# A nanobody against a Bacillales enoyl-CoA hydratase

A tyrosine on a β-strand, offering both an aromatic face and a hydroxyl group, is the landmark of this site. Around it lie lysine-bearing surface and a stretch of small and hydrophobic residues. The target is enoyl-CoA hydratase/2-(1,2-epoxy-1,2-dihydrophenyl)acetyl-CoA isomerase from Bacillales, and the binder is a 122-residue nanobody. All structures and changes in binding here come from computation, not from experiment.

Target sequence: MRVTDTLKVNYDLIEGIAVITLNSVETLNALDSELIYELNQVLDKIENDSKVKIVLVTGKGKAFSAGGNVKRMGDRTTLETIEIMSHATRVITRITEMKKVFISAVNGYAMGAGFSLALACDIIVAQKNAKFGLSFINVGLVPDCGLLHFLPKIVGPWKAKELIFSGAVITAEEAFQYRIVNRLVEENEALSEGLEFAKKLAVEPLQAMTLVKTIIESSKNLDIKGTMQYETLAQSVLQQTTDHKEGLQAFKEKRSPIFTGR

Starting nanobody: QVQLQESGGGLVQAGGSLRLSCTTSGFPVSNLILSWFRQAPGEEREFVGAIDGDDGDAYYADSVKGRFTISRDNAKNTFYLQMNSLKTEDTAVYYCAAYVITLLVFFELRYWGQGTQVTVSS

Here is the predicted structure of the unmutated complex.
Amino acid sequence: MRVTDTLKVNYDLIEGIAVITLNSVETLNALDSELIYELNQVLDKIENDSKVKIVLVTGKGKAFSAGGNVKRMGDRTTLETIEIMSHATRVITRITEMKKVFISAVNGYAMGAGFSLALACDIIVAQKNAKFGLSFINVGLVPDCGLLHFLPKIVGPWKAKELIFSGAVITAEEAFQYRIVNRLVEENEALSEGLEFAKKLAVEPLQAMTLVKTIIESSKNLDIKGTMQYETLAQSVLQQTTDHKEGLQAFKEKRSPIFTGR
Amino acid sequence: QVQLQESGGGLVQAGGSLRLSCTTSGFPVSNLILSWFRQAPGEEREFVGAIDGDDGDAYYADSVKGRFTISRDNAKNTFYLQMNSLKTEDTAVYYCAAYVITLLVFFELRYWGQGTQVTVSS
Repeated sequence: MRVTDTLKVNYDLIEGIAVITLNSVETLNALDSELIYELNQVLDKIENDSKVKIVLVTGKGKAFSAGGNVKRMGDRTTLETIEIMSHATRVITRITEMKKVFISAVNGYAMGAGFSLALACDIIVAQKNAKFGLSFINVGLVPDCGLLHFLPKIVGPWKAKELIFSGAVITAEEAFQYRIVNRLVEENEALSEGLEFAKKLAVEPLQAMTLVKTIIESSKNLDIKGTMQYETLAQSVLQQTTDHKEGLQAFKEKRSPIFTGR
Repeated sequence: QVQLQESGGGLVQAGGSLRLSCTTSGFPVSNLILSWFRQAPGEEREFVGAIDGDDGDAYYADSVKGRFTISRDNAKNTFYLQMNSLKTEDTAVYYCAAYVITLLVFFELRYWGQGTQVTVSS
């Protein structure tokens, strides 16, 4: 699918990879209302597009995203704030729940809710000059957009509290050591290396991959019995796919399988 | 507290050059992302370019790319905007603004200078 460029969010479809580029360089790709609106529109196009195999999210310029917009925080009622934040949190929930695999290619500063956006993706590729910021405490606020859900599950609650209470800005190398970042790449290579990795994933059995994502996300609210029940039903469905049959045939013939996502 | 003071504005002929300075205090230059903005009369502020004080990497708006250069001098706590091949449409009040990296959570949490006038005559 090909989408016309937008002012704040660019979308390109390259060899089955939906490339979403945050493109508000003068604001460090701040998650303001216009950018969030455009991002939700791009997600609408991606969600049901069978040409999209993998989704890659990156930023243009020095930042992945510098986070949210506080300018109007003092002018808003509580209800207005809830409404505005609901649009941003909807992006997060859509990324975590969509039956597509998301890779964040972190090209620079991922600060505040921008860090939350990177964490909402299934896999994080970061270049060595990237930094991840938790400076909410310095303005008397809490992390938002899912950060308090994601970060403690990755680094443990005690490390998460230390980073949050100190208002930490951590390096890409520290994030890699903490298992926040899956792949650490050289400067200016986040997009190219993210795209190369996405292409490697795009030849895998996409139905199985998206069910793995869905079950992992659902298991956070299930016990082991519920999780295994979901696994069993997913396995039963997958055994009927063309990709499963191709996988078996390729194994018997000692060749590489050719998966089509069916 | 970050304080920013622009200097170096003035009147210049079209095709000429001018160098603006932005002197900073309160935080090390390496902890700042400094941006230049301009505002012509009756217009909204327009992004010109920015520099990361940590590594010196700079980027520019399309309207000024190739003509303007942003640099820094960490020892003097100063950022520069070198403006070459000036055009009459470059006439504006020029502002420097800075993000403090260790405070960066929201894009509006940046500090602004007072501005300096640049006038390009034909």

Numbering runs sequentially along each chain, without an antibody scheme. In the starting model, the binder's CDR1 and CDR2 loops meet that tyrosine, target Tyr109, while CDR2 aspartates pair with target Lys62 and Lys131. CDR3 spreads a largely hydrophobic run across the neighbouring surface. Each mutant is built on and compared with the baseline, meaning the best design so far.

## p.Phe107Trp

Binder Phe107, in CDR3, rests against target Thr27, Ala30 and Asn69. Enlarging it to tryptophan is predicted to be harmless but brings no gain, so the baseline stays.

The indole keeps target Thr27 and Ala30 but leaves Asn69, and binder Leu104 loses target Ala66 and Met111. Extra ring area apparently buys nothing here.

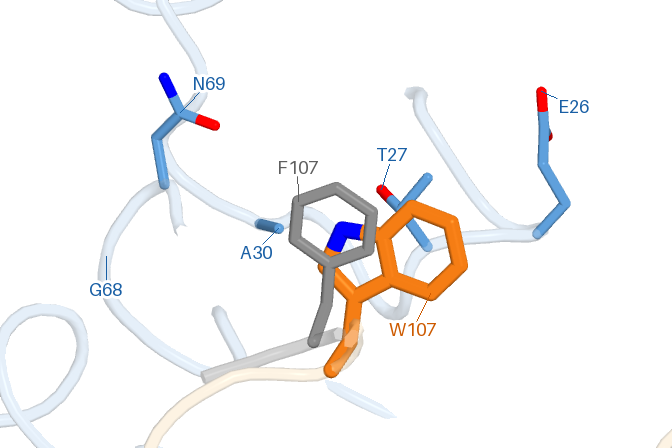
The p.Phe107Trp edit, with the old side chain gray, the new one orange, and target residues including Thr27, Ala30 and Asn69 blue. Only one of the repeated predictions is pictured each time, with dashes for its possible hydrogen bonds; some don't hold up in repeat predictions, and the text doesn't count them.

## p.Phe107Gly

This edit removes the same ring from its place against target Thr27, Ala30 and Asn69. The modelled interface improves, and Gly107 joins the baseline.

Glycine only grazes target Thr27, Ala30, Ala66 and Gly68. Binder Glu108 also loses its hydrogen bond to the backbone of target Lys71 and approaches the like-charged target Asp32. These contacts do not explain the gain; perhaps glycine's flexibility lets CDR3 settle with less strain.

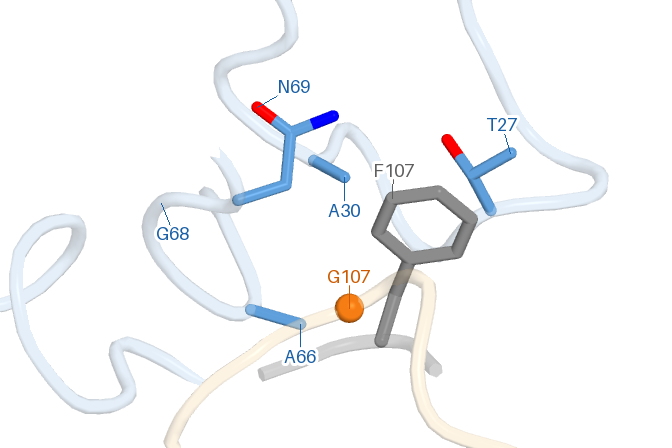
The p.Phe107Gly edit beside target Thr27, Ala30, Ala66, Gly68 and Asn69.

## p.Thr102Pro

Binder Thr102, in CDR3, hydrogen-bonds through its backbone to target Ser135 and Asn138. With proline there, the modelled interface is essentially unchanged, and the baseline keeps threonine.

Both bonds survive, suggesting that the loop can accommodate proline's ring in this background.

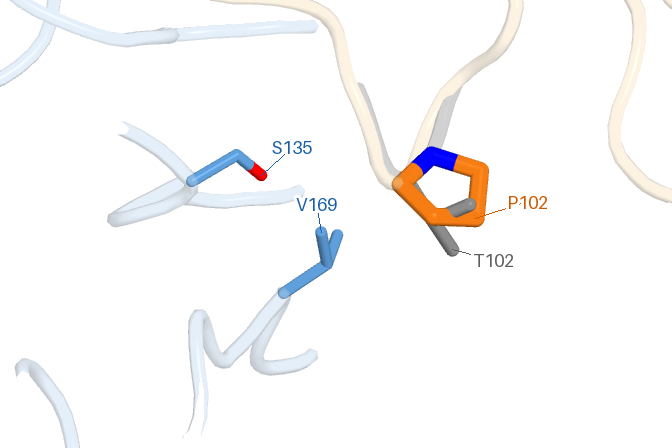
The p.Thr102Pro edit with target Ser135 and Val169.

## p.Asp57Ser/p.Tyr99His

Binder Asp57, in CDR2, forms a salt bridge with target Lys62, while binder Tyr99, in CDR3, leans on target Leu28. Together, the edits are predicted to be helpful, and both are carried forward.

Ser57 hydrogen-bonds to target Lys62, and His99 still meets target Leu28. Binder Asp52 and Asp55 give up their salt bridges to that lysine, but binder Phe47 gains target Val25, and binder Tyr59 gains target Lys60 and Gly61. Closer packing may outweigh the lost charge pairs, although neither edit can be credited alone.

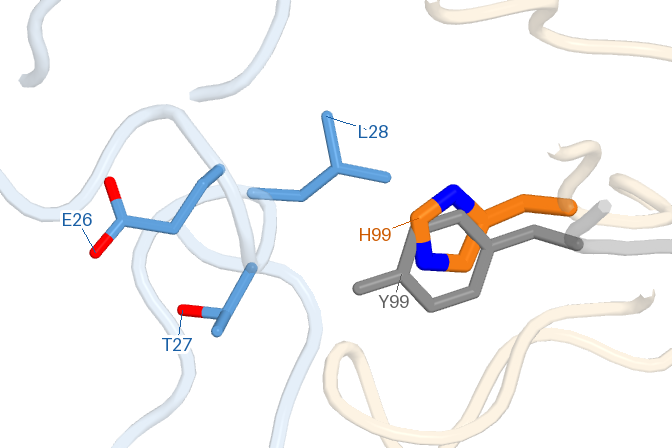
The p.Tyr99His edit next to target Glu26, Thr27 and Leu28.

## p.Tyr59Arg

Binder Tyr59, in CDR2, now lies across target Val25, Lys60, Gly61 and Lys62. Arginine is predicted to be very harmful and is not kept.

The mutant cannot be placed reliably on the target, so its contacts are unknown. A likely problem is that it trades a flat packing surface for a positive charge beside two lysines.

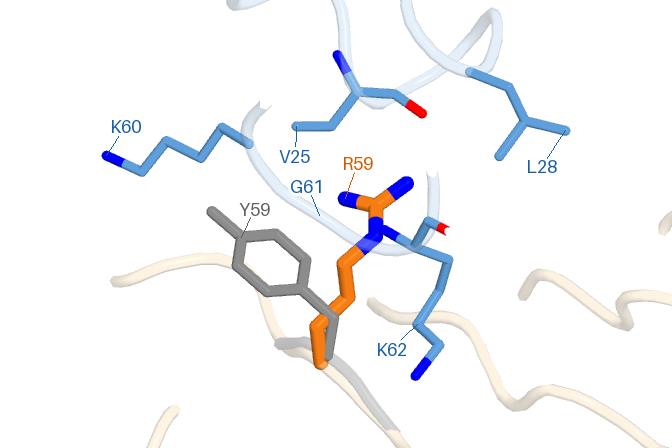
The p.Tyr59Arg mutant laid onto the baseline's pose, near target Val25, Lys60, Gly61 and Lys62.

## p.Ser57Gln

Glutamine replaces binder Ser57, which hydrogen-bonds to target Lys62. The modelled interface deteriorates, so serine stays.

Gln57 merely brushes target Lys62, Asn129 and Glu187. Binder Asp52 regains contact with the lysine, but binder Ile101 and Val105 lose target Val169 and Val139, respectively. The longer side chain probably overshoots a partner that serine and aspartate can both engage.

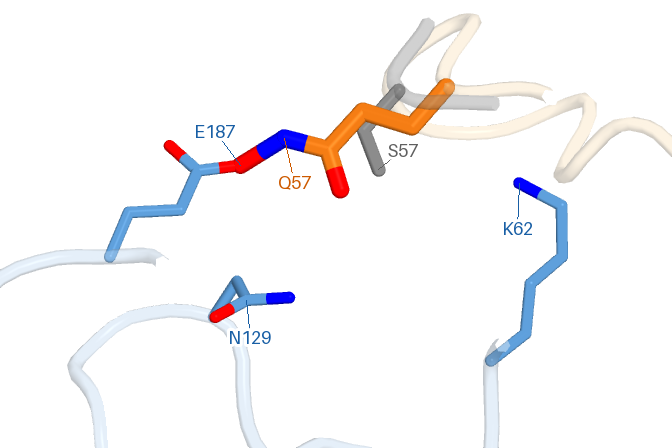
The p.Ser57Gln edit among target Lys62, Asn129 and Glu187.

## p.Thr102Glu

Here a negative charge replaces binder Thr102, whose backbone holds target Ser135 and Asn138. The edit is predicted to be harmful and is dropped.

Both backbone bonds persist. Binder Asp52 and Asp55 recover their salt bridges to target Lys62, while binder Tyr59 loses target Lys60. The local contacts give no clear reason, but note that added salt bridges need not mean a better design.

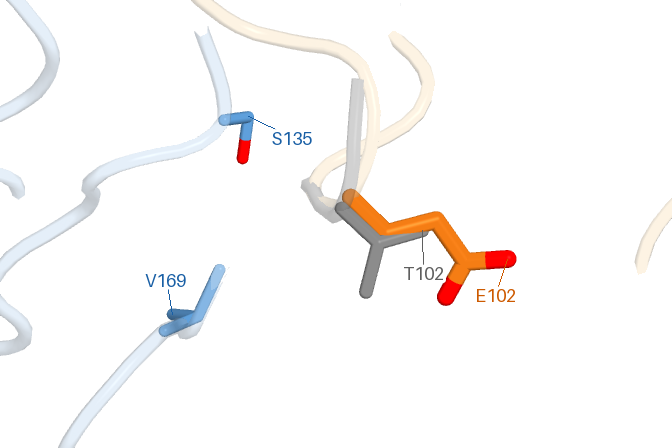
The p.Thr102Glu edit with target Ser135 and Val169.

## p.Asp52Thr/p.Asp55Tyr

In CDR2, binder Asp52 touches and hydrogen-bonds to target Tyr109, while binder Asp55 sits near the like-charged target Glu187. When both are replaced, the modelled interface deteriorates sharply, and the baseline stands.

No dependable arrangement of the complex emerges. Any relief of repulsion may be outweighed by disturbing the bond to the target tyrosine or by adding bulk at position 55; this mutant cannot separate the two.

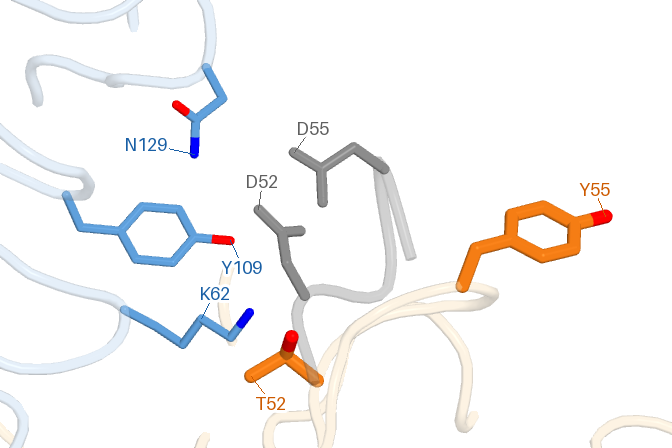
The p.Asp52Thr/p.Asp55Tyr edits near target Lys62, Tyr109 and Asn129.

## p.Thr102Pro with Ser57 and His99 present

Proline again replaces binder Thr102, with its backbone bonds to target Ser135 and Asn138, now in a baseline carrying Ser57 and His99. It is predicted to be strongly harmful, and threonine remains.

Pro102 keeps only the bond to target Ser135. Binder Ile101 loses target Val169 and binder Tyr59 loses target Lys62, although binder Phe106 gains target Val139. The loop may now sit in a way that tolerates rigidity poorly. An edit's effect can depend on the sequence around it.

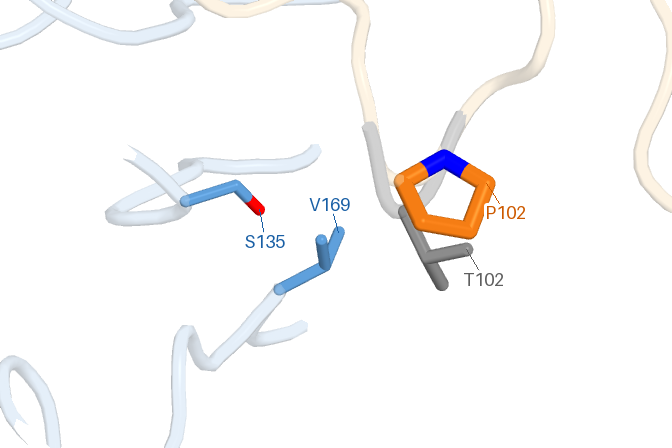
The p.Thr102Pro edit beside target Ser135 and Val169.

## p.Leu104Pro/p.Val105Thr

In CDR3, binder Leu104 nestles against target Leu28, Ala66 and Met111. Binder Val105 contacts target Ser135, Phe136 and Val139 and shares a main-chain hydrogen bond with target Gly68. The modelled interface deteriorates greatly with this pair, and neither edit is kept.

The nanobody shifts. Pro104 moves to target Asn138 and Val139, Thr105 finds no lasting partner, and binder Phe106 reaches target Leu28, Ala66 and Tyr109. A constrained backbone and a more polar side chain together plausibly unseat the loop from its hydrophobic patch.

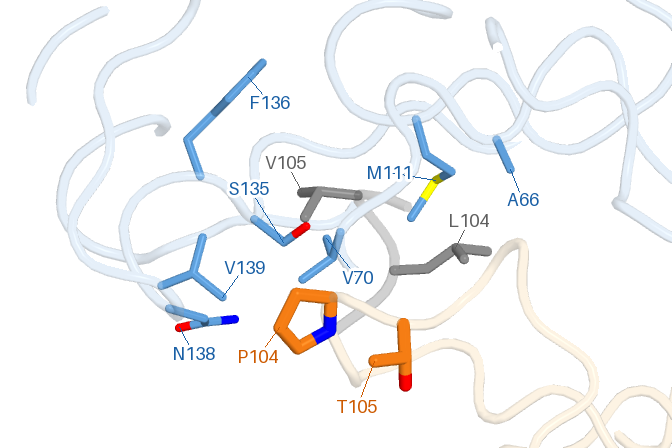
The p.Leu104Pro/p.Val105Thr edits with target Ala66, Met111, Phe136, Asn138 and Val139.

## p.Ile33Thr

Binder Ile33, in CDR1, presses against target Tyr109. Threonine is predicted to be severely harmful, so isoleucine stays.

The mutant's position on the target is uncertain. Threonine retains the β-branch but is smaller and polar, and probably covers the aromatic ring poorly.

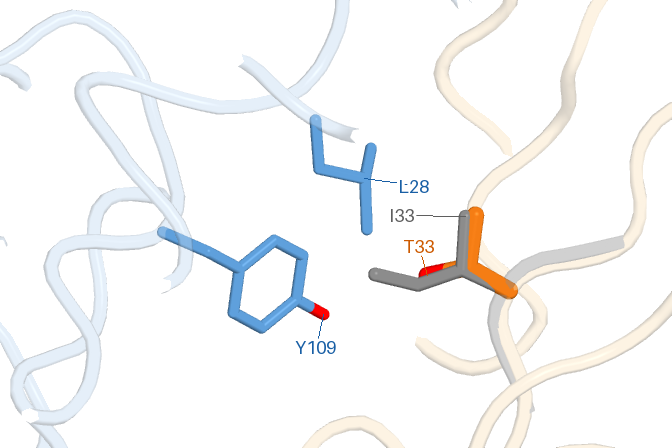
The p.Ile33Thr mutant laid onto the baseline's pose, with target Leu28 and Tyr109.

## p.Phe106Leu

Binder Phe106, in CDR3, spans target Gly68, Asn69, Val70, Met73 and Leu141. With leucine, the modelled interface deteriorates badly, and the edit is set aside.

Leu106 only skims target Ala66 and Gly68. New contacts from binder Asp52 to target Lys62 and from binder Val105 to target Gly112 do not compensate. Hydrophobicity alone seems insufficient without the ring's reach and breadth.

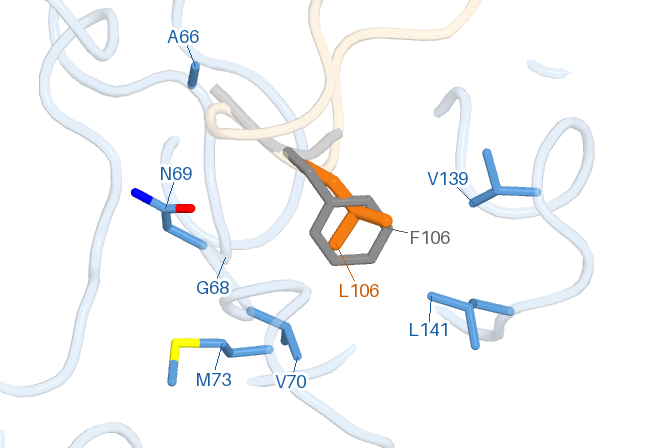
The p.Phe106Leu edit among target Ala66, Gly68, Val70, Met73 and Leu141.

## p.Ile33Met

Methionine puts a longer, unbranched chain where binder Ile33 meets target Tyr109. This is predicted to be highly harmful, and the baseline is unchanged.

There is no trustworthy placement from which to read contacts. Since methionine is also nonpolar, the result suggests that shape matters as well as greasiness.

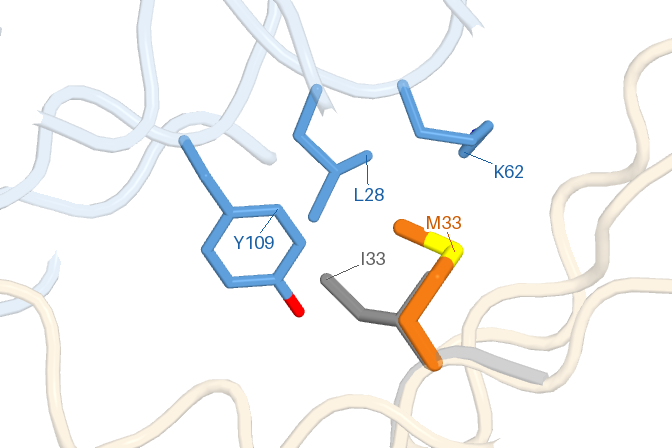
The p.Ile33Met edit near target Leu28, Lys62 and Tyr109.

## p.Ile33Leu/p.Asp52Leu

Binder Ile33 and Asp52 both touch target Tyr109, and the aspartate also hydrogen-bonds to it. With leucine at both positions, the modelled interface deteriorates steeply; neither edit is retained.

The model settles on no reliable complex. Leucine moves the branch point at position 33 and cannot supply the side-chain hydrogen bond at 52, and either change could be responsible.

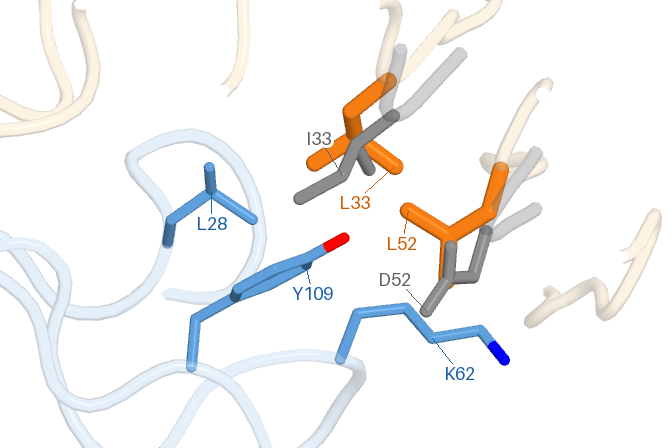
The p.Ile33Leu/p.Asp52Leu edits with target Leu28, Lys62 and Tyr109.

## p.Phe106Val

Valine replaces the ring of binder Phe106, which contacts target Gly68, Asn69, Val70, Met73 and Leu141. The edit is predicted to be very harmful, so phenylalanine remains.

Val106 reaches only target Val70 and Val139. Binder Ile101, Leu104 and Val105 lose target Val169, Ala66 and Val139, respectively, while the CDR2 salt bridges to target Lys62 return. As with leucine, a smaller aliphatic group appears unable to fill the ring's space.

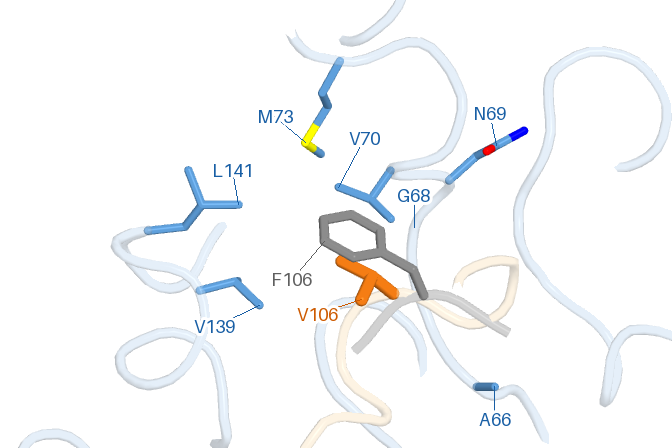
The p.Phe106Val edit among target Gly68, Val70, Met73, Val139 and Leu141.

## p.Asp52Val/p.Phe106Leu

This mutant alters binder Asp52, the hydrogen-bond partner of target Tyr109, and binder Phe106, which lies against target Gly68 to Val70, Met73 and Leu141. The modelled interface deteriorates heavily, and the baseline holds.

No binding geometry can be assigned with confidence. The leucine edit is already predicted to be very harmful alone, so valine's share is unknown.

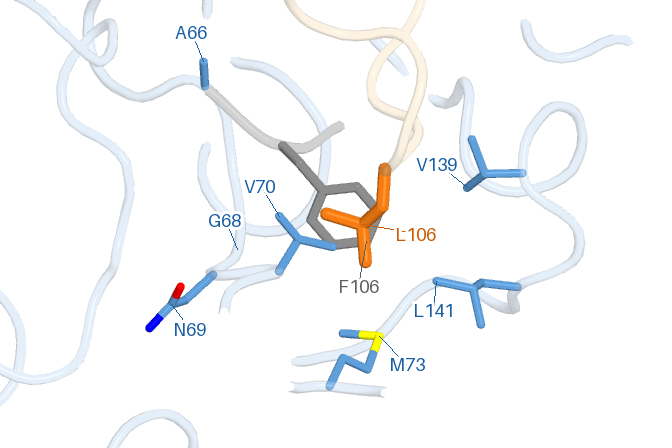
The p.Phe106Leu edit, with the mutant laid onto the baseline's pose, near target Gly68, Val70, Met73 and Leu141.

## p.Ala58Pro

Binder Ala58, in CDR2, makes only glancing contact with target Lys62. Proline is predicted to be helpful and enters the baseline.

Pro58 touches the lysine just as lightly, but neighbouring Ser57 gains a backbone hydrogen bond to it. Elsewhere, binder Leu103 loses target Asn138. Proline probably acts indirectly, holding the CDR2 backbone in a shape suited to the new bond.

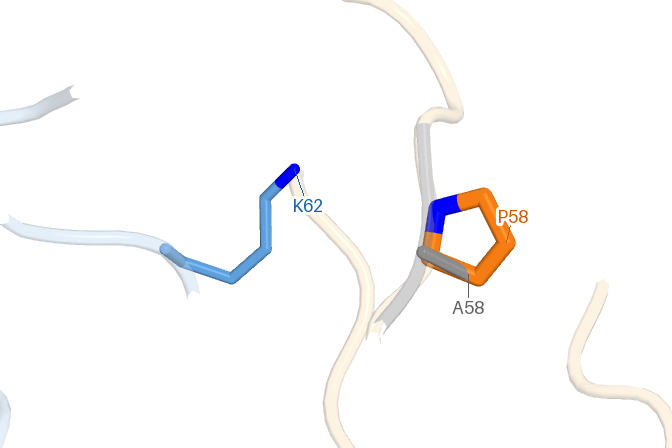
The p.Ala58Pro edit beside target Lys62.

## The design carrying p.Asp57Ser/p.Ala58Pro/p.Tyr99His/p.Phe107Gly

This combination is the best of the series. Its interface is modelled with confidence and is predicted to be far better than the starting one.

Final sequence: QVQLQESGGGLVQAGGSLRLSCTTSGFPVSNLILSWFRQAPGEEREFVGAIDGDDGSPYYADSVKGRFTISRDNAKNTFYLQMNSLKTEDTAVYYCAAHVITLLVFGELRYWGQGTQVTVSS

In this model, binder Gly107 shares a main-chain hydrogen bond with target Ala66. Binder Leu109 lies against target Val70 and Met73, and binder Arg110 hydrogen-bonds to the backbone of target Glu26, a residue also touched by framework Phe37 and Phe47.

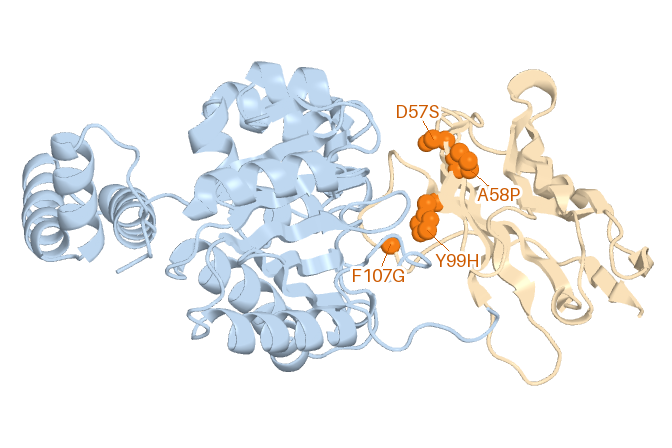
The whole final complex, with the target pale blue, the binder pale orange, and side chains that differ from the start as orange spheres.

## What this target wants from a binder

Around target Tyr109, the predictions favor isoleucine at binder position 33 and a hydrogen-bonding aspartate at 52, although the latter is only ever edited alongside another residue. At the target's Lys60 to Lys62 loop, they favor a small polar Ser57, a rigid Pro58 and an aromatic Tyr59. Ser57 enters together with binder His99, which rests on target Leu28.

In CDR3, they favor the phenylalanine ring at 106, the hydrophobic pair Leu104 and Val105, and glycine at 107. Threonine is the safest choice tried at 102, where the backbone bonds to target Ser135 and Asn138.

The predictions argue against reshaping binder Ile33, shrinking Phe106, or placing glutamine at 57, arginine at 59, or glutamate or proline at 102. Overall, they favor close fit and backbone hydrogen bonds over extra salt bridges to target Lys62.